# Mutating a nanobody against a DUF3471 protein

The target is a DUF3471 domain-containing protein from Spirosomataceae.

Target sequence: MKALFLSALLMYTSAAVSPVSAHNTPNQASAFITADDKELQQYAGTYTFTENGTFQKLTITVEKGELYGQVDSNESYKLVKQSEPDSYKSTSTYGSVYTFTRDPNTKAVTGFRMKIMDYNLEGKKDKQ

Starting nanobody, numbered sequentially along the chain: EVQLVESGGGLVQAGGSLRLSCVASGILKNSEELAWYRQPPGNERDWVATILYKLTSYADSVKGRFTVSRDNAKNTLYLQMNSLEPEDTATYYCWDGDNDIWGQGTLVTVSS

The predicted pose of the binder on its target:
Amino acid sequence: MKALFLSALLMYTSAAVSPVSAHNTPNQASAFITADDKELQQYAGTYTFTENGTFQKLTITVEKGELYGQVDSNESYKLVKQSEPDSYKSTSTYGSVYTFTRDPNTKAVTGFRMKIMDYNLEGKKDKQ
Amino acid sequence: EVQLVESGGGLVQAGGSLRLSCVASGILKNSEELAWYRQPPGNERDWVATILYKLTSYADSVKGRFTVSRDNAKNTLYLQMNSLEPEDTATYYCWDGDNDIWGQGTLVTVSS
Repeated sequence: MKALFLSALLMYTSAAVSPVSAHNTPNQASAFITADDKELQQYAGTYTFTENGTFQKLTITVEKGELYGQVDSNESYKLVKQSEPDSYKSTSTYGSVYTFTRDPNTKAVTGFRMKIMDYNLEGKKDKQ
Repeated sequence: EVQLVESGGGLVQAGGSLRLSCVASGILKNSEELAWYRQPPGNERDWVATILYKLTSYADSVKGRFTVSRDNAKNTLYLQMNSLEPEDTATYYCWDGDNDIWGQGTLVTVSS
């Protein structure tokens, strides 16, 4: 009957055509946000080092599914996920290791620890 | 092109002090990683101290006696060596880690 034929034809044409009406390209052309980017965005932002006299600011950004870290105004380096939770290793020469810290109740990222050379540094995420 | 020139070596008695300098000619690109190495007579070149940004690290044999520092306005890396021991006798080299450039070395001799 017409209903079964139309259902088959509509599913066939819907598979080929109707998803086009969704215009599934994100309408925010200035922001390339993927599923991986959304997951990484939880780390993004600025952080202030606990007073240590050495570094003041850590900036974390997300670009094309990768995490990047910049200490003060120095060069930005890609951060590579490590096996431990919330842990990332910088591609810089010394390969500093960041471990992000979270509020135990909300699970929101609230800070970080950084191991570099013989130093263990830490900081807090800035309020935004 | 960057060249590194060490100075300040010489003969000193045990317990004495010396300050080594390493002056960069040309444009240092504000190299973030600078280090001192030393080569005792007849031995391998050994790491002594590193300054990375503002962080410092030292070989165990020199901790508490040697201090690495830099003066960016003068494009100069320093090594303050105190409480010198005969085992500190070596040719001292500075190294620019960002450019992988070595100085020619300055000889330090510590007499007993």

All structures and mutation effects here are computed predictions rather than measurements.

## What does S57A do in CDR2?

Predicted affinity holds steady, so the starting nanobody remains the reference, the best design so far. Its Ser57 touches target Met117 and hydrogen bonds to Asp118. Alanine keeps only the Met117 contact and the pose shifts, suggesting that the hydrogen bond is dispensable.

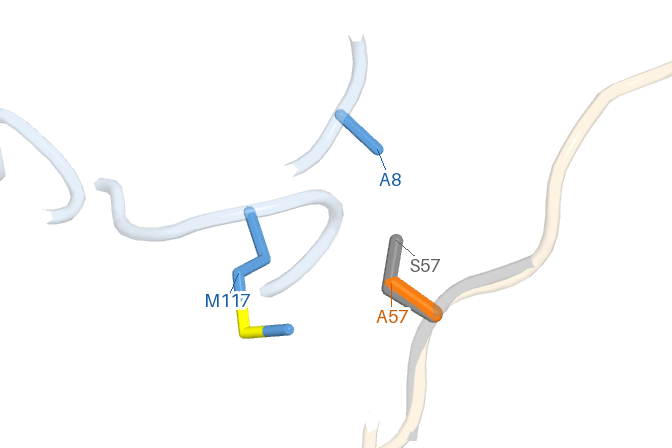
S57A near target Ala8 and Met117, with the old side chain gray, the new one orange and target residues blue. In every panel, a dashed line is a polar contact in that particular model; a bond that most other predictions lack is treated as absent in the text.

## How do T50M and Y53W fare?

This mutant is a poorer predicted binder. In the reference's CDR2, Thr50 meets target Met117, while Tyr53 lies against Phe55 and Asn74. Both replacements are larger and may crowd the interface, but no reliable pose emerges to show it.

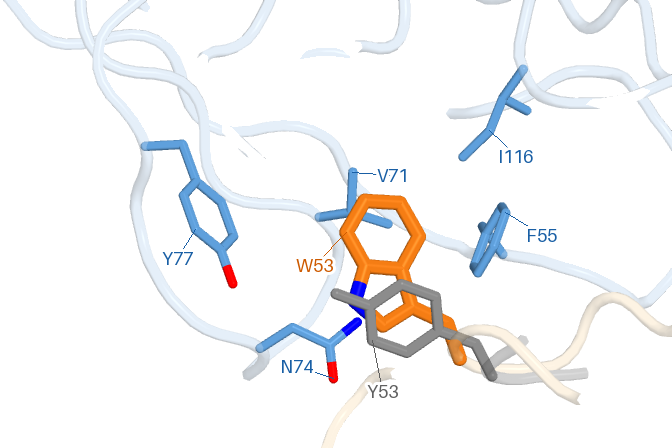
Y53W with target Phe55, Val71, Asn74, Tyr77 and Ile116.

## What happens with K54R and L55D?

Predicted affinity falls, and the binder's placement becomes uncertain. Its Lys54 touched target Thr54, while Leu55 nestled among Thr54, Phe55, Ile116, Met117 and Tyr119. Arginine preserves the positive charge, so the likelier problem is a charged aspartate in that largely hydrophobic patch.

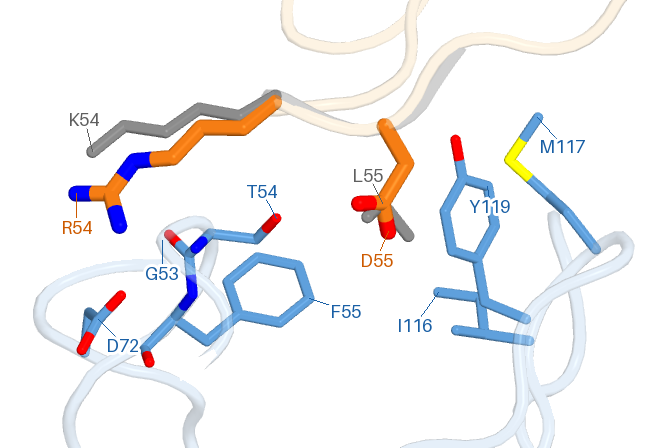
K54R and L55D overlaid on the reference pose, near target Thr54, Phe55 and Tyr119.

## What about E33S in CDR1?

The prediction is essentially unchanged. Binder Glu33 rests against target Tyr94, whereas the shorter serine finds no lasting partner. That contact seems to contribute little in this pose.

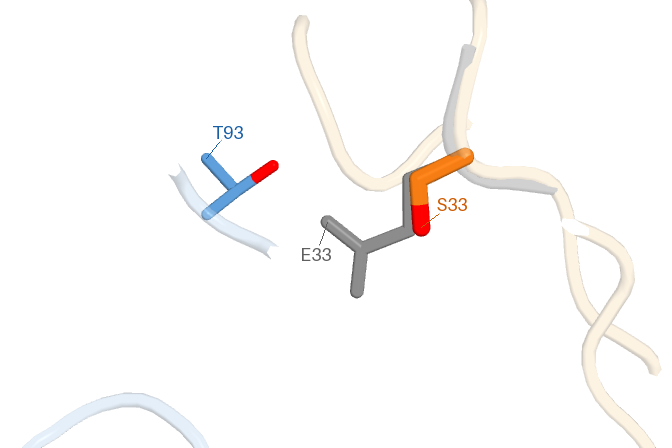
E33S near target Thr93, with the old binder overlaid on the new pose.

## Where do E32L and Y53T lead?

They come out level with the reference. In CDR1, Glu32 had no stable target contact, and leucine now reaches target Asn74. Binder Thr53 keeps tyrosine's contact with target Phe55 but loses Asn74, so the changes may offset each other.

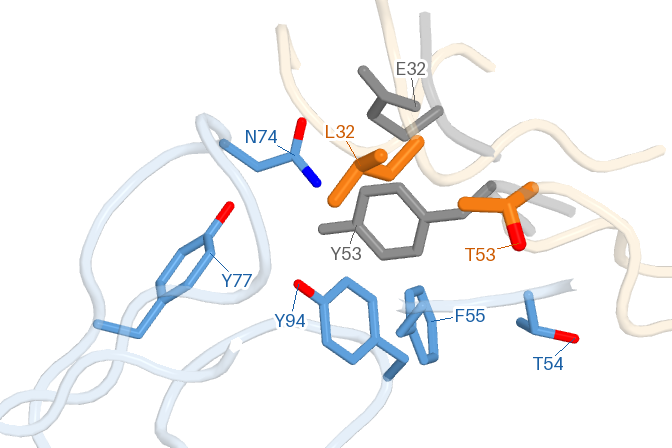
E32L and Y53T with target Thr54, Phe55 and Asn74.

## How do Y53H and L55S compare?

The pair is predicted to destabilize the complex and gives no dependable pose. Histidine offers target Phe55 a smaller ring than tyrosine did, and serine removes the hydrocarbon that binder Leu55 placed against Ile116 and Tyr119. Lost hydrophobic burial is a plausible cause.

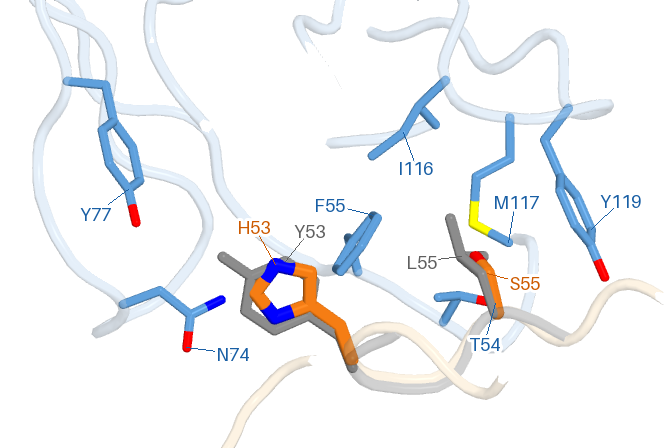
Y53H and L55S overlaid on the reference pose, near target Phe55, Ile116 and Tyr119.

## What comes of T50L with Y53F?

Predicted binding stays about the same, although the pose moves. Binder position 50 trades target Met117 for Tyr94, and Phe53 keeps target Phe55 while exchanging Asn74 for Thr54. Contacts are rearranged with no apparent net benefit.

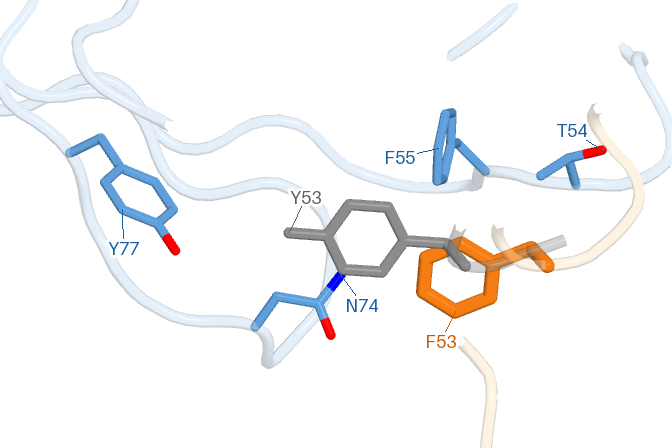
Y53F with target Thr54, Phe55, Asn74 and Tyr77.

## What comes of E32S with Y53F?

This mutant is expected to be a stronger binder and becomes the reference. Its Phe53 touches target Phe55 and Asn74 as tyrosine did, and Ser32, like glutamate, has no steady partner. Removing a charge or a hydroxyl near the interface could help, but the contacts do not explain the gain or assign it to either mutation.

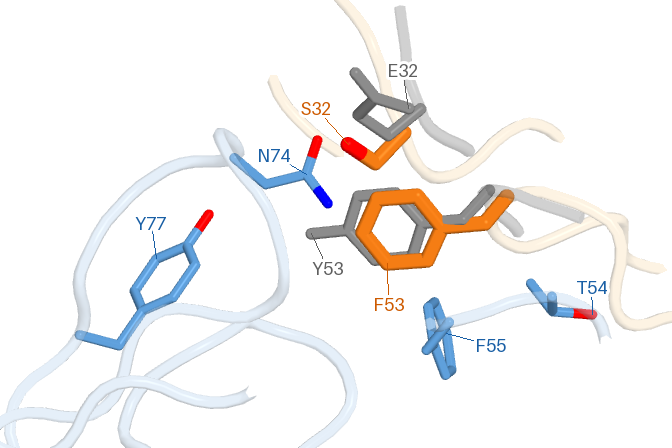
E32S and Y53F with target Thr54, Phe55 and Asn74.

## What does L55I change?

Predicted affinity drops sharply, leaving no trustworthy pose. The reference's Leu55 fits against target Phe55, Ile116 and Tyr119. Isoleucine is just as large and hydrophobic but branches closer to the backbone, so this site appears to select for shape too.

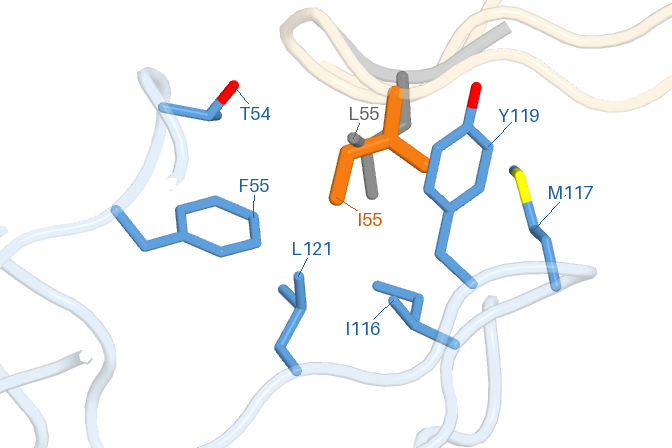
L55I with target Phe55, Ile116, Tyr119 and Leu121.

## What if L52F accompanies L55I?

The mutant comes out far behind in the prediction, again without a settled pose. Phenylalanine adds bulk where binder Leu52 touched target Tyr94, Ile116 and Met117. Since L55I alone already causes a large drop, this says little about L52F.

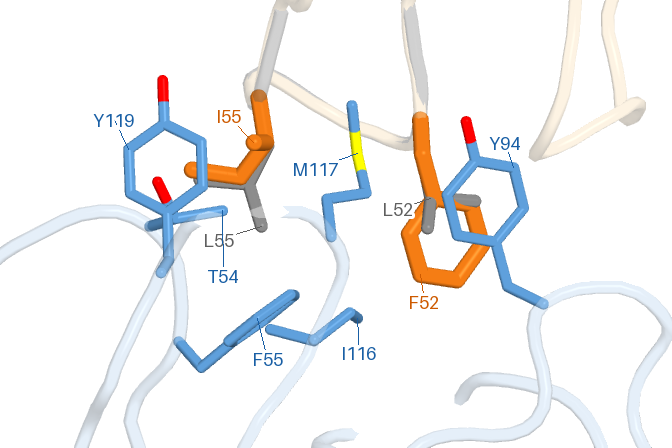
L52F and L55I overlaid on the reference pose, near target Phe55, Tyr94 and Ile116.

## How does T50Q fare?

It is expected to be a weaker binder. Glutamine touches target Met117 just as threonine did, and binder Leu55 gains contact there too, so the contacts leave the decline unexplained. A longer polar side chain may be costly beside methionine.

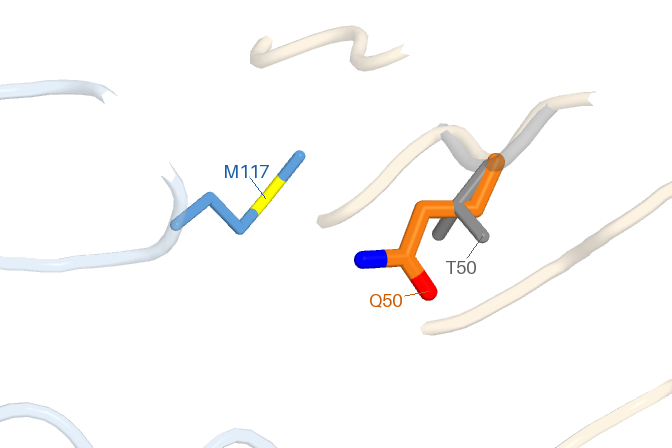
T50Q beside target Met117, with the old binder overlaid on the new pose.

## And T50H with L52I?

Predicted affinity falls. Binder His50 still meets target Met117, and Ile52 retains leucine's partners Tyr94, Ile116 and Met117. The contact pattern reveals no cause, and either mutation could be responsible.

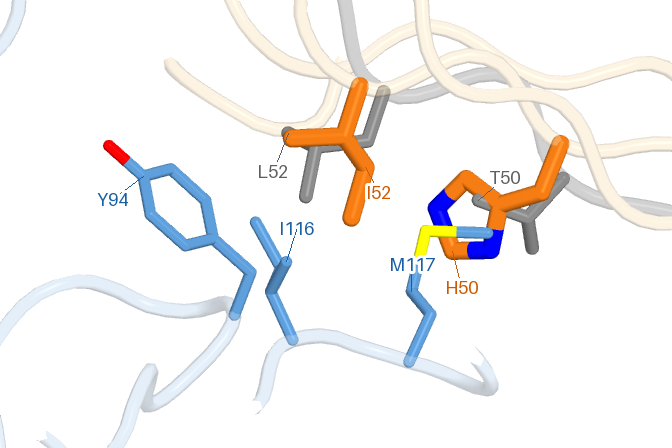
T50H and L52I with target Tyr94, Ile116 and Met117.

## What do S57L and D98N do?

They are predicted to stabilize the complex, and both enter the reference. Binder Leu57 gives up serine's hydrogen bond to target Asp118 and settles among Tyr94, Ile116, Met117 and Tyr119, a natural setting for a hydrophobic side chain. In CDR3, Asn98 hydrogen bonds to target Asn74, where aspartate had no steady contact.

The pose also shifts. Binder Ser32 now hydrogen bonds to Asn74, Glu33 moves its hydrogen bond from Thr93 to Tyr94, and Leu52 leaves Ile116 and Met117. Neither mutation can be credited alone.

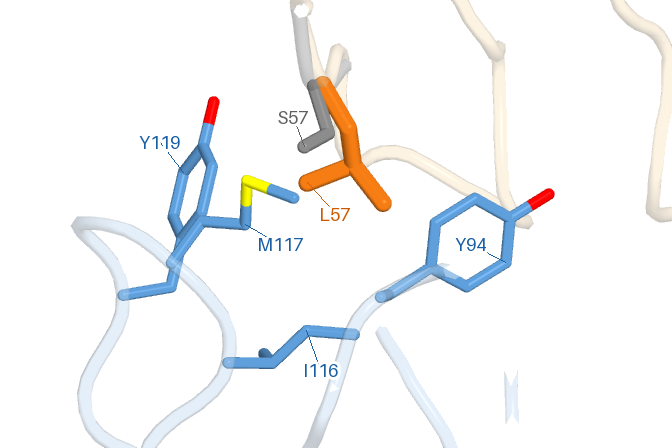
S57L among target Tyr94, Ile116, Met117 and Tyr119, with the old binder overlaid on the new pose.

## What about G97N and D100K in CDR3?

The prediction hardly moves. Neither original residue held a target contact. Now binder Asn97 grazes target Glu75, Lys100 forms a salt bridge with it, and Glu33 hydrogen bonds to Asn74, all without a net gain.

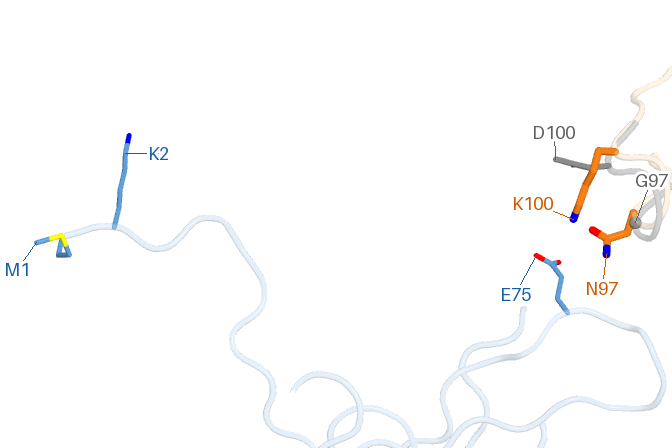
G97N and D100K with target Met1, Lys2 and Glu75.

## Where do L57F and Y58L lead?

This is a much poorer predicted binder, with no well-defined pose. Its Leu57 had fitted among target Tyr94, Ile116, Met117 and Tyr119, while Tyr58 only brushed Met117. A rigid ring may be too bulky at 57, though losing Tyr58 could also disturb the nanobody itself.

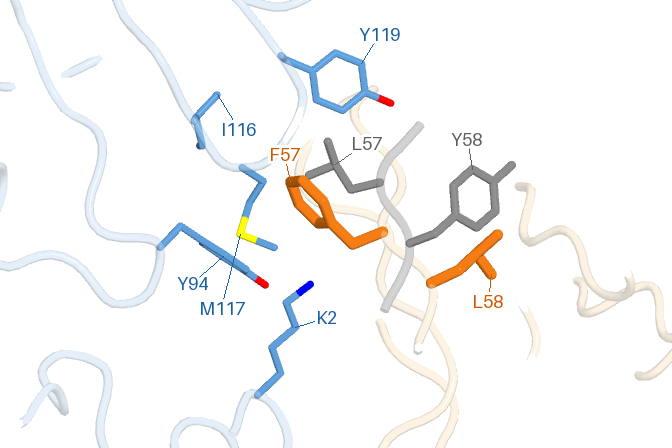
L57F and Y58L with target Tyr94, Ile116, Met117 and Tyr119.

## How do T56F and D100F compare?

They tie with the reference in the prediction. Binder position 56 hydrogen bonds to target Tyr119 through its backbone, which phenylalanine does as readily as threonine. Phe100, like aspartate, makes no lasting target contact.

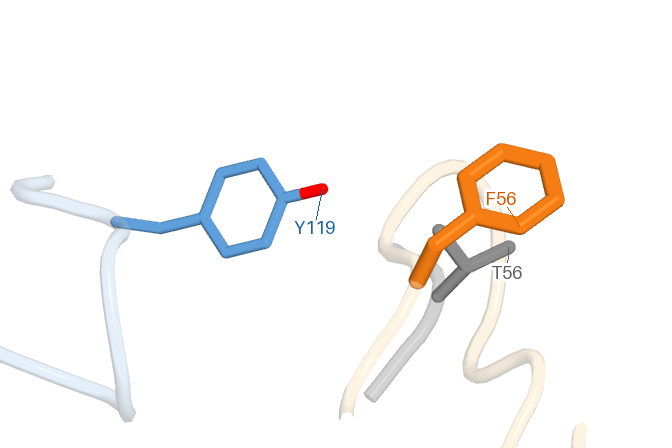
T56F beside target Tyr119.

## What does G97N do alone?

It comes out behind in the prediction. Binder Asn97 only skims target Asn74 and Glu75, which may not repay the loss of glycine's flexibility, even though Glu33 gains a hydrogen bond to Asn74. This suggests that D100K offset a cost in the earlier pairing.

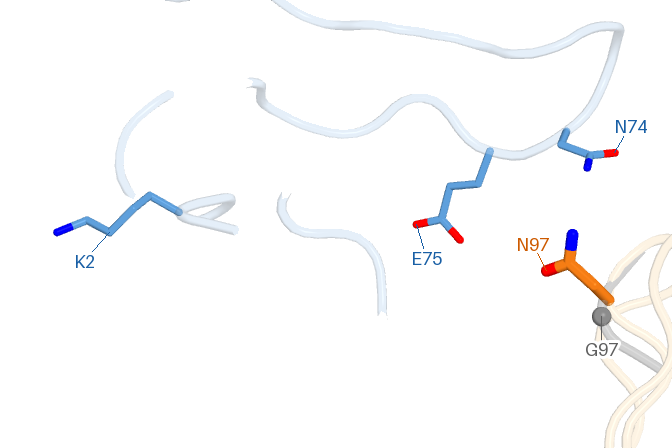
G97N with target Lys2, Asn74 and Glu75.

## What does S32N do in CDR1?

Predicted affinity rises sharply, and the mutation is kept. Binder Asn32 hydrogen bonds to target Asn74, as serine did, and its longer amide may offer better geometry. Glu33 also bonds to Asn74, but it did so in both G97N mutants without an overall gain, so that bond alone seems insufficient to explain the jump.

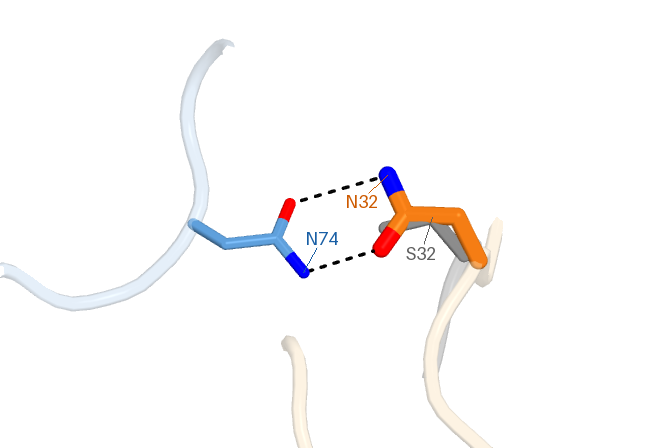
S32N beside target Asn74.

## The resulting nanobody

The best design carries E32N, Y53F, S57L and D98N relative to the start. It is a far better predicted binder, with a confidently modelled interface.

Final sequence: EVQLVESGGGLVQAGGSLRLSCVASGILKNSNELAWYRQPPGNERDWVATILFKLTLYADSVKGRFTVSRDNAKNTLYLQMNSLEPEDTATYYCWDGNNDIWGQGTLVTVSS

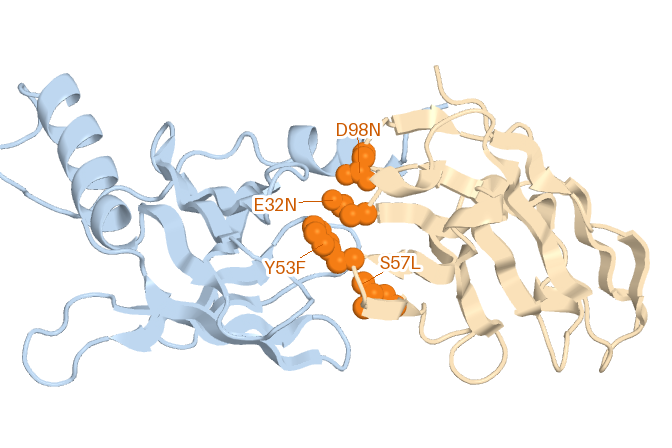
The whole final complex, with the target pale blue, the binder pale orange and side chains that differ from the start as orange spheres.

## What this target wants from a binder

The predictions favor a hydrophobic CDR2 of the right shape. Binder Leu55 meets target Phe55 and Tyr119, and every mutant replacing it falls behind. Leu57 covers Tyr94 and Met117 in the target's loops and Ile116 and Tyr119 in strand positions. Leu52 and Phe53 add contact with target Phe55, although the gains involving Phe53 and Leu57 each came with a second mutation.

Beside that patch, the predictions favor hydrogen bonding, most clearly from asparagine at binder position 32 to target Asn74. Glu33 bonds to Asn74 and Tyr94, Thr50 to Tyr94, and position 56 uses its backbone to hold Tyr119. Framework contacts, including Trp47 against Tyr94 and a Lys63 salt bridge to Asp118, are modelled but untested.

The predictions argue against isoleucine or polar residues at binder position 55, glutamine at 50 and asparagine alone at 97. Larger aromatics at 52, 53 and 57 also warrant caution, though they appear only in double mutants.